# Antibody edits against a Planctomycetota tetratricopeptide repeat protein

The target was a tetratricopeptide repeat protein from a Planctomycetota bacterium, possibly a single domain of it. Its site comprised helical surfaces and the loop joining them. None of these binders was made or assayed, and all structures and outcomes were computed.

Target sequence: MFQKALEGRNDSTREVAEVRVLMARCLTQMGEPDKAASELKDVQPRLSPQDAELVKEFETAWREVEDTKRLGKDEIERRRATARADKN

Starting antibody Fv: VH: QVQLVQSGGEVKKPGASVKVSCKASGYTFTDYSISWVRQAPGQGLEWMGWIKPNNGETNYEQKFQGRVTMTTDTSTGTAYMELRSLTSDDTAVYYCARGLGPAEVGILGRALDVWGQGTTVTVSS VL: DIQLTQSPDSLAVSLGERATINCKSSQSYSEFDFFKNSPAWYQQKPGQPPKLLIYWTSKRASGVPDRFSGSGSGTDFTLTISSLQAEDVAVYYCQQGSEKPWTFGGGTKVDIK

The predicted pose of the binder on its target:
């Protein structure tokens, strides 16, 4: 879903960054916190520091990655299993 | 145009106080923190503290705790820094500077994107 | 408190050559501290206030020429001037603004050789 949104919005830096932050939050929920972390590291230089709303969402997304990793492998695998089941 | 304009230089005697003003323009004053940074002659930069104009919250570097008071007047868009009990070691240029972005304290590093012109304070007997 | 150690204290570089300034943070690296070690860099010319060049490790501030770049991770950070110009003669400071109290490096004076 977010991959298609990025393809349709290839000119707006702010809109692309917002979609990538939302994608990182989804990846974390799906049990992919390492992929989410990689997305957030790539997005961070594209943020405008004056855009308080997006910066706050970015910080939330990163906190979710940290929290998920602290919960450990069992929680990560549970989320991956749920994401596989929903796909089917 | 975002701008910070400071009050003029001052000469003080040991034991006196100084109050420096910093008039902001070109942006929403209450959205951004103001930091005060000083620089002794020939020396580096020393962060003194910040104030958040929206609620008056301050944070002072330990070295200045008890000697410094930072305030704002939101009706005029002006920040103030008062340093008490001056000694010759307080001779410096004092800068006000705006925090980068309106973000609250968080994981992203804060920088100072707009600086005042500086106010020279000379403490001599 | 996070201490920032800059090196060298001064350097002289020929016009058009690369200048490299290092900044080392006393904060130990962890995966949760990745964004906390995201320094800013300032240029200060005599009689002038500091000017923000780089924030968040590598992001150039508005109006800053492409020859200025920042890099690094963990505790080790670098400001690079890829082709030194006469107007780049200044003192450069790194700064951390992630944990109070905010702190600056001791400065690096850049001169033309």
């Amino acid at each position: 879903m977010f991959q298609k949104a990025l393809e349709g919005r290839n000119d707006s830096t702010r809109e692309v960054a917002e979609v990538r932050v939302l994608m990182a939050r989804c990846l974390t929920q799906m049990g992919e916190p390492d992929k989410a972390a990689s997305e957030l590291k790539d997005v961070q230089p594209r943020l405008s520091p004056q855009d308080a709303e997006l910066v706050k969402e970015f910080e939330t997304a990163w906190r979710e990655v940290e929290d998920t990793k602290r919960l450990g492998k069992d929680e990560i695998e549970r989320r991956r299993a749920t994401a596989r089941a929903d796909k089917n | 145009q975002v701008q910070l304009v400071q009050s003029g230089g001052e000469v003080k005697k040991p034991g006196a106080s100084v109050k420096v003003s910093c008039k902001a323009s070109g942006y929403t004053f209450t959205d951004y923190s103001i930091s005060w940074v000083r620089q002794a002659p020939g020396q580096g930069l020393e962060w003194m503290g910040w104030i958040k104009p929206n609620n008056g919250e301050t944070n002072y570097e330990q070295k200045f705790q008890g000697r410094v008071t930072m305030t704002t007047d939101t009706s005029t868009g002006t920040a103030y820094m008062e340093l008490r009990s001056l000694t010759s070691d307080d001779t410096a240029v004092y800068y006000c500077a705006r925090g980068l972005g309106p973000a609250e304290v968080g994981i992203l590093g804060r920088a100072l994107d707009v600086w005042g012109q500086g106010t020279t304070v000379t403490v001599s007997s | 408190d996070i201490q920032l150690t800059q090196s060298p204290d001064s350097l002289a570089v020929s016009l058009g050559e690369r200048a490299t300034i290092n900044c080392k943070s006393s904060q130990s690296y962890s995966e949760f501290d990745f964004f906390k070690n995201s320094p800013a860099w300032y240029q200060q010319k005599p009689g002038q206030p500091p000017k923000l060049l780089i924030y968040w490790t590598s992001k150039r501030a508005s109006g800053v020429p492409d020859r200025f770049s920042g890099s690094g991770s963990g505790t080790d950070f670098t400001l690079t001037i890829s082709s030194l110009q006469a107007e780049d003669v200044a003192v450069y400071y790194c700064q951390q603004g992630s944990e109070k109290p905010w702190t600056f490096g001791g400065g690096t004076k850049v001169d033309i050789k």

H: and L: mark the binder's heavy and light chains, each numbered sequentially, and unprefixed residues belong to the target. Initially, CDR-H3 lay against P49, Q50 and the helix bearing E59. CDR-L1 placed phenylalanines along the helices, while CDR-L2 met the stretch from Q44 to P49. Each mutant was made from, and compared with, the incumbent, the best design so far.

## 1. H:G106P + L:F32Y + L:F35G

The combination brought a large predicted loss and could not be placed reliably on the target. In CDR-L1, L:F35 had rested against K41, Q44, F58 and W62, and L:F32 against E66 and R70. Glycine may have emptied a well-filled space, though proline could also have strained CDR-H3.

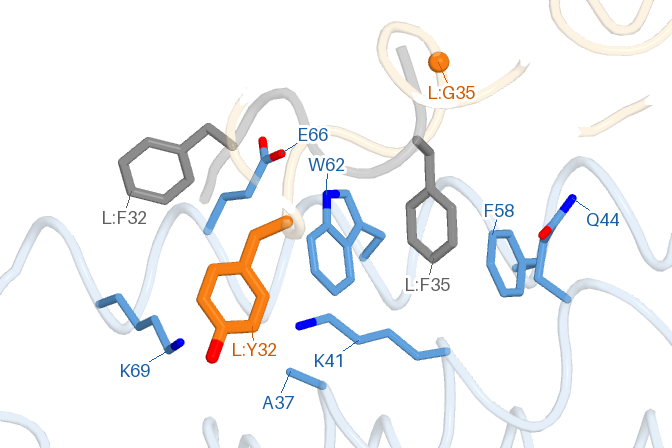
L:F32Y and L:F35G overlaid on the earlier pose near F58, W62 and E66, with old side chains gray, new ones orange and target residues blue. Throughout, dashed lines are the polar contacts of just the one model drawn; the discussion ignores those that don't recur across predictions.

## 2. H:G101K + L:F32T + L:F34W

This mutant was far inferior by the score, and its pose was uncertain. H:G101 had grazed P49, and L:F34 had sat against K41 and W62. Added bulk at either position, or loss of the L:F32 ring, could have disturbed the fit.

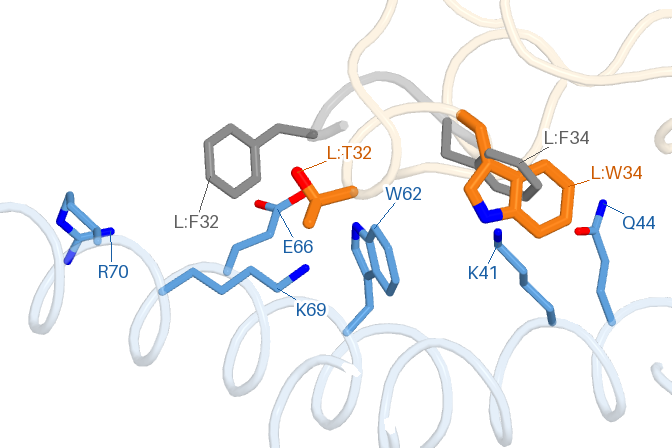
L:F34W and L:F32T with K41, W62, E66 and R70.

## 3. H:V105T + L:F32Y + L:N37L

The score was essentially unchanged, and the incumbent stayed. Neither H:105 nor L:37 held a steady target contact before or after. L:Y32 lay against K69 and R70 instead of E66 and R70, suggesting that this polar patch could accommodate a hydroxyl.

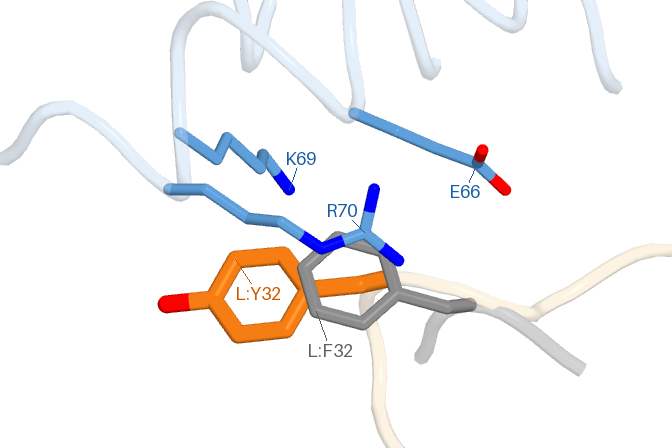
L:F32Y beside E66, K69 and R70.

## 4. H:R98Q + L:F32H + L:F35M

A predicted loss followed, with no dependable pose. H:R98, in CDR-H3, had only brushed Q50. Replacing both phenylalanines may have weakened packing along the helices, but removing the arginine's charge could also have mattered.

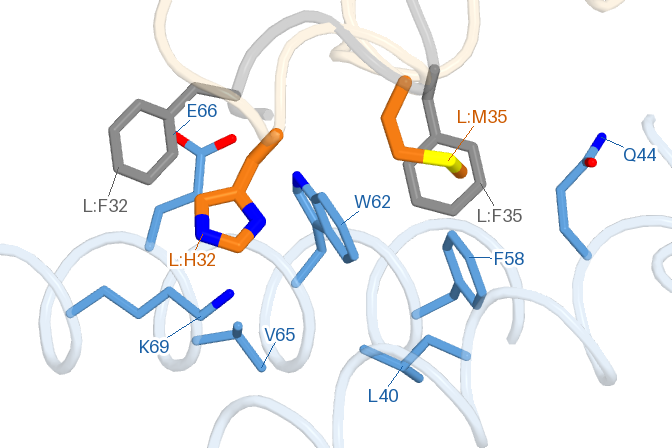
L:F35M and L:F32H near Q44, F58, W62 and E66.

## 5. H:G106S + L:F34I + L:T57V

By the score this mutant was far inferior, and its placement was unresolved. H:G106 had scarcely reached E59, and L:T57 in CDR-L2 had no lasting contact. Branched isoleucine was perhaps a poor substitute for the flat L:F34 ring against W62.

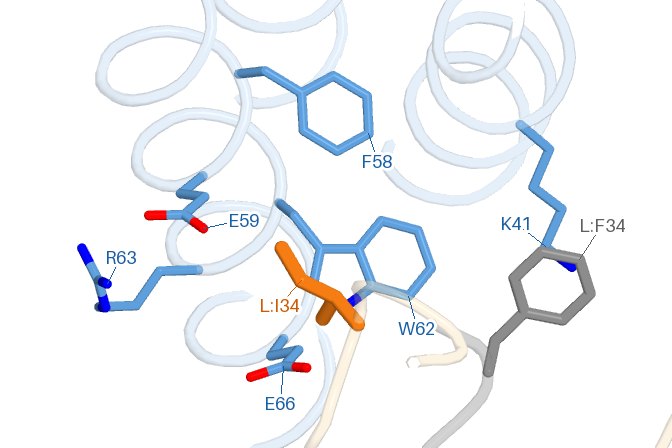
L:F34I overlaid on the earlier pose near K41, F58 and W62.

## 6. H:Y32S + H:P102F + L:W56L

These edits produced a large predicted loss and left the pose in doubt. H:Y32 in CDR-H1 had skimmed Q50, H:P102 had fitted against Q50 and A52, and L:W56 had covered Q44, L47 and P49. All bordered the target's loop, so reshaping them together plausibly spoiled the fit around it.

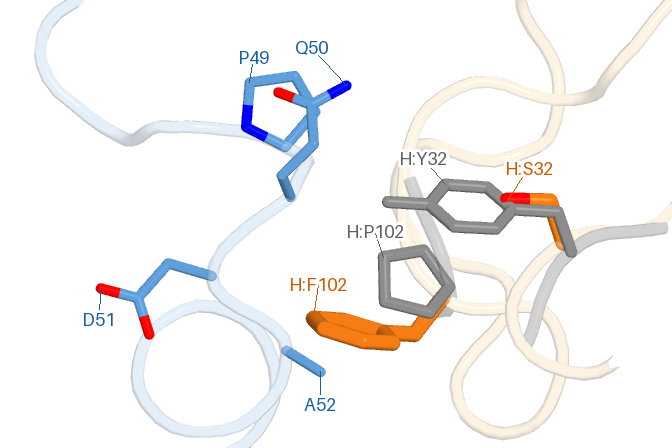
H:P102F and H:Y32S overlaid on the earlier pose beside P49, Q50 and A52.

## 7. L:F34M

Methionine alone was inferior by the score. It still touched K41 and W62, but the salt bridge from L:E31 to K69 disappeared. A flexible side chain may have supported CDR-L1 less well than a rigid ring.

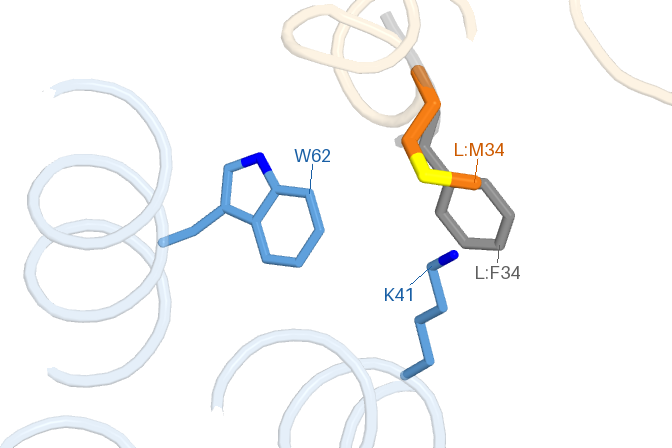
L:F34M against K41 and W62.

## 8. H:G106S + H:A111E + L:F32Y

This mutant gave a predicted gain and became the incumbent. The pose shifted, and L:Y32 lay against A37, W62, V65 and K69, donating or accepting a hydrogen bond at K69. Tyrosine seemed suited to this mix of nonpolar and polar neighbours.

Neither new CDR-H3 residue contacted the target steadily. However, H:E104 and H:V105 reached A52, and H:L108 traded Q44 for P49, while H:I107 lost W62 and its backbone hydrogen bond to E59. L:F34 now faced Q44, F58 and W62. No edit could be credited individually, especially as L:F32Y had appeared in mutant 3 without a gain.

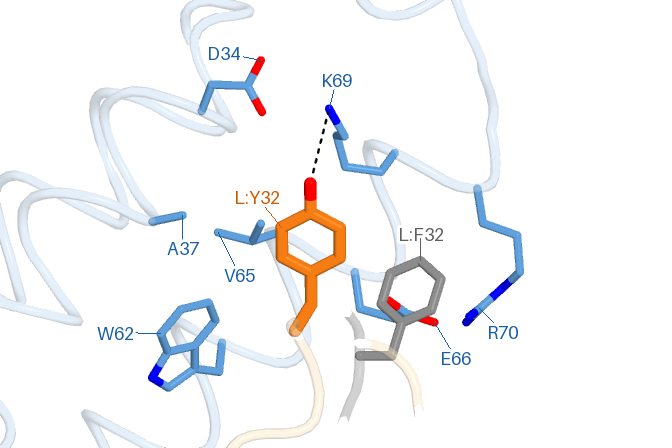
L:F32Y among A37, W62, V65 and K69.

## 9. H:V105T + L:F34M + L:K59N

The result was a predicted loss. H:T105 touched K56 where valine had touched A52, and L:M34 kept the phenylalanine's partners. In CDR-L2, L:K59 had hydrogen-bonded to the backbone of P45 and L47, whereas L:N59 bonded to that of Q44.

L:Y32 also left W62 and V65, and H:Y32 lost a hydrogen bond to Q50. As in mutant 7, methionine may have unsettled CDR-L1.

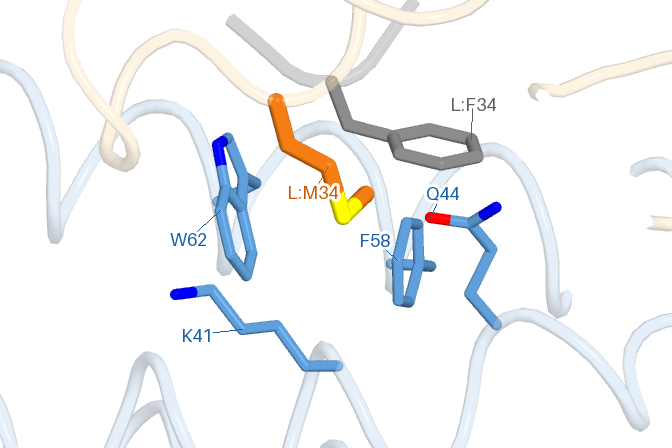
L:F34M beside Q44, F58 and W62.

## 10. H:A103I + L:F34M + L:N37L

The mutant proved far inferior by the score and had no trustworthy pose. H:A103 and L:N37 had made no steady target contacts. Losing the L:F34 ring probably contributed, and the other edits might have altered their loops' shapes.

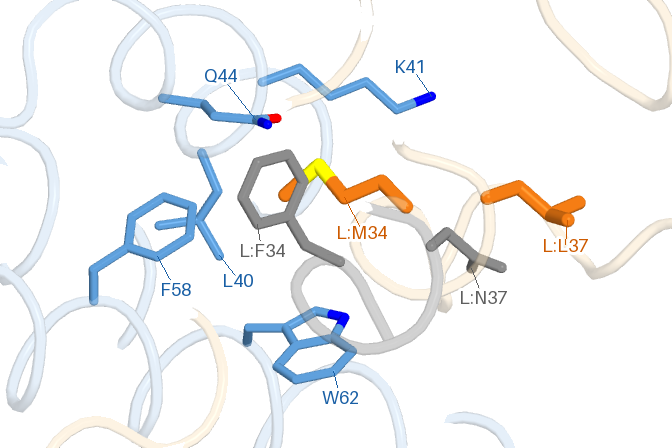
L:F34M and L:N37L with Q44, F58 and W62.

## 11. L:K59N

On its own, this edit yielded a large predicted gain and was carried forward. Asparagine exchanged lysine's bonds to the P45 and L47 backbone for hydrogen bonds to both the backbone and side chain of Q44. Its short amide, able to donate and accept, apparently matched glutamine well.

L:W56 gained a backbone hydrogen bond with Q44 and packing against V55, and L:D33 met E66 despite their like charges. L:Y32 gave up W62 and its hydrogen bond to K69, and H:L108 left A52. The result implied that the other edits in mutant 9 had masked this benefit.

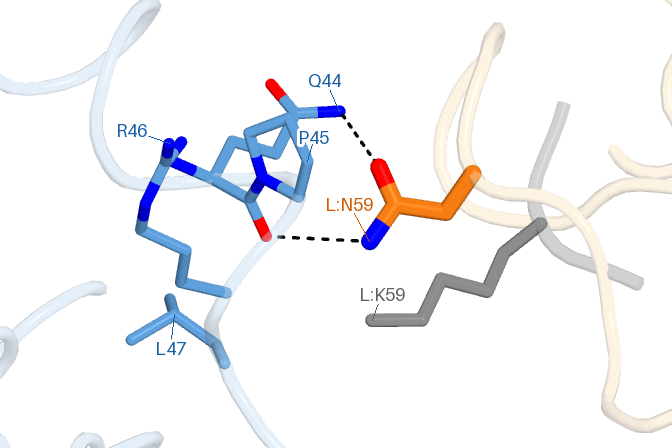
L:K59N beside Q44, P45 and L47.

## 12. L:F34W + L:S58R + L:N59H

Together these caused a large predicted loss. L:W34 retained the phenylalanine's partners, but L:R58 had no steady contact where serine had hydrogen-bonded to Q44. L:H59 kept the bond to the Q44 backbone and packed against Q44 and P45, without asparagine's side-chain bond. L:W56 lost its Q44 bond too. Larger residues likely disrupted this polar network, although tryptophan could have shared the blame.

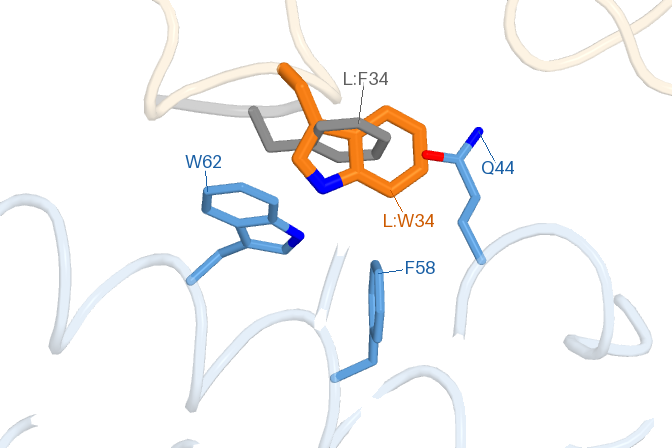
L:F34W against Q44, F58 and W62.

## 13. H:G101F + H:I107T + L:F34N

The score rated this mutant far inferior. H:F101 added packing against P49 and V55, but H:T107 only grazed E59, which isoleucine had lain against. L:N34 kept W62 and made a backbone hydrogen bond with E66, while losing Q44 and F58. The bond from L:S58 to Q44 also went. The new contacts seemingly could not offset what was lost.

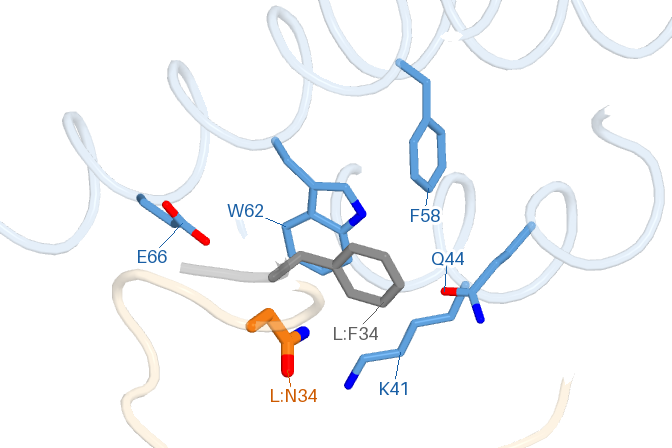
L:F34N near F58, W62 and E66.

## 14. H:L108E

Glutamate at this CDR-H3 position meant a predicted loss. It touched P49 and V55 just as leucine had, so the contacts alone did not explain the result. A carboxylate probably paid to shed water there, since neither nonpolar partner could balance its charge.

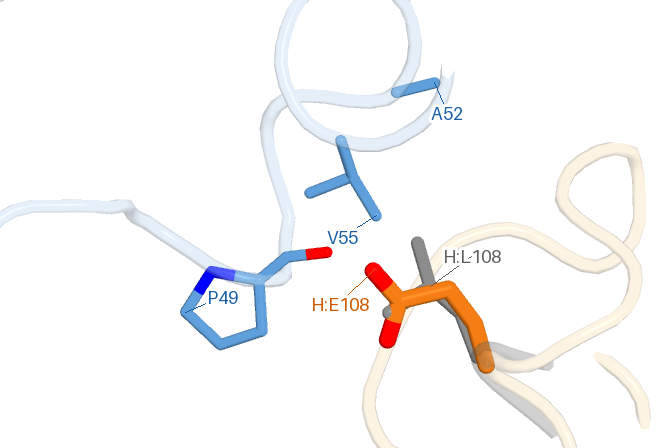
H:L108E beside P49, A52 and V55.

## 15. L:F34L

Leucine was far inferior by the score. It retained F58 and W62 but exchanged Q44 for L40 and K41. Elsewhere, L:F35 moved from E59 to Q44, L:D33 left E66, and H:L100 lost its backbone hydrogen bond with Q50. Hydrophobicity alone appeared insufficient, and the ring's size and shape may have helped set the wider pose.

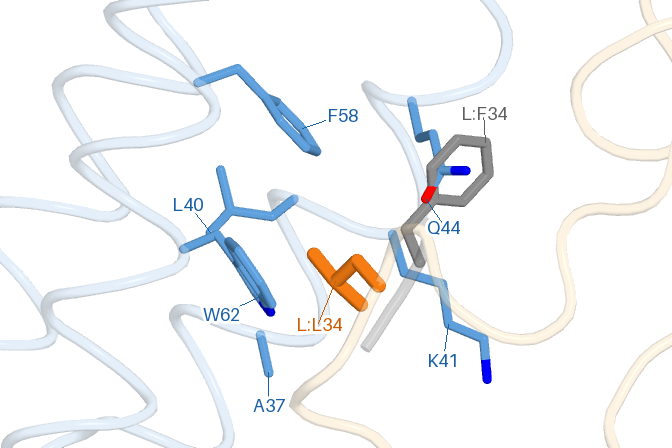
L:F34L near L40, K41, F58 and W62, with the old binder overlaid on the new pose.

## What the target wants from a binder

The best design was mutant 11, carrying H:G106S + H:A111E + L:F32Y + L:K59N. It was far superior to the start by the score, with a confidently modelled interface.

Final sequence: VH: QVQLVQSGGEVKKPGASVKVSCKASGYTFTDYSISWVRQAPGQGLEWMGWIKPNNGETNYEQKFQGRVTMTTDTSTGTAYMELRSLTSDDTAVYYCARGLGPAEVSILGRELDVWGQGTTVTVSS VL: DIQLTQSPDSLAVSLGERATINCKSSQSYSEYDFFKNSPAWYQQKPGQPPKLLIYWTSNRASGVPDRFSGSGSGTDFTLTISSLQAEDVAVYYCQQGSEKPWTFGGGTKVDIK

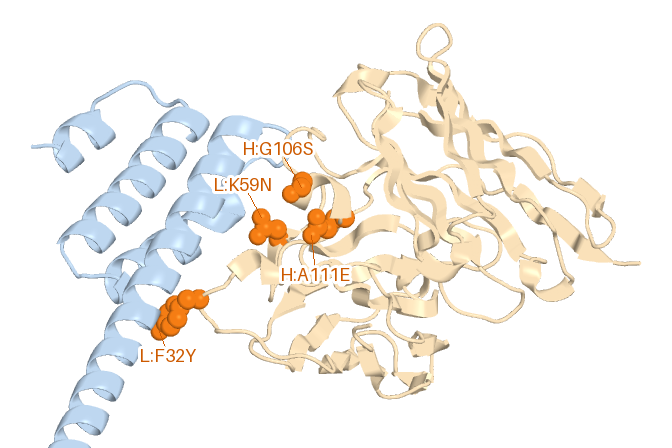
The final complex, with the target pale blue, the binder pale orange and side chains differing from the start as orange spheres.

The predictions favored phenylalanine at L:34 against Q44, F58 and W62, and small polar residues at L:58 and L:59 to hydrogen-bond with Q44. Asparagine at L:59 was the only edit shown to help by itself. Nonpolar leucine was preferred to glutamate at H:108, against P49 and V55.

Other positions carried the modelled interface but were never edited alone. L:Y32 lay along A37, V65, E66 and K69, L:F35 against F58 and E59, and L:W56 against L47 and V55. Nonpolar H:L100, H:P102 and H:I107 met P49, A52 and E59, respectively.

The predictions argued against replacing L:F34, since methionine and leucine each lost alone and every combination changing it also lost. They likewise disfavored negative charge at H:108 and, less certainly, bulky residues at L:58 and L:59 or removal of the L:F35 and L:W56 rings.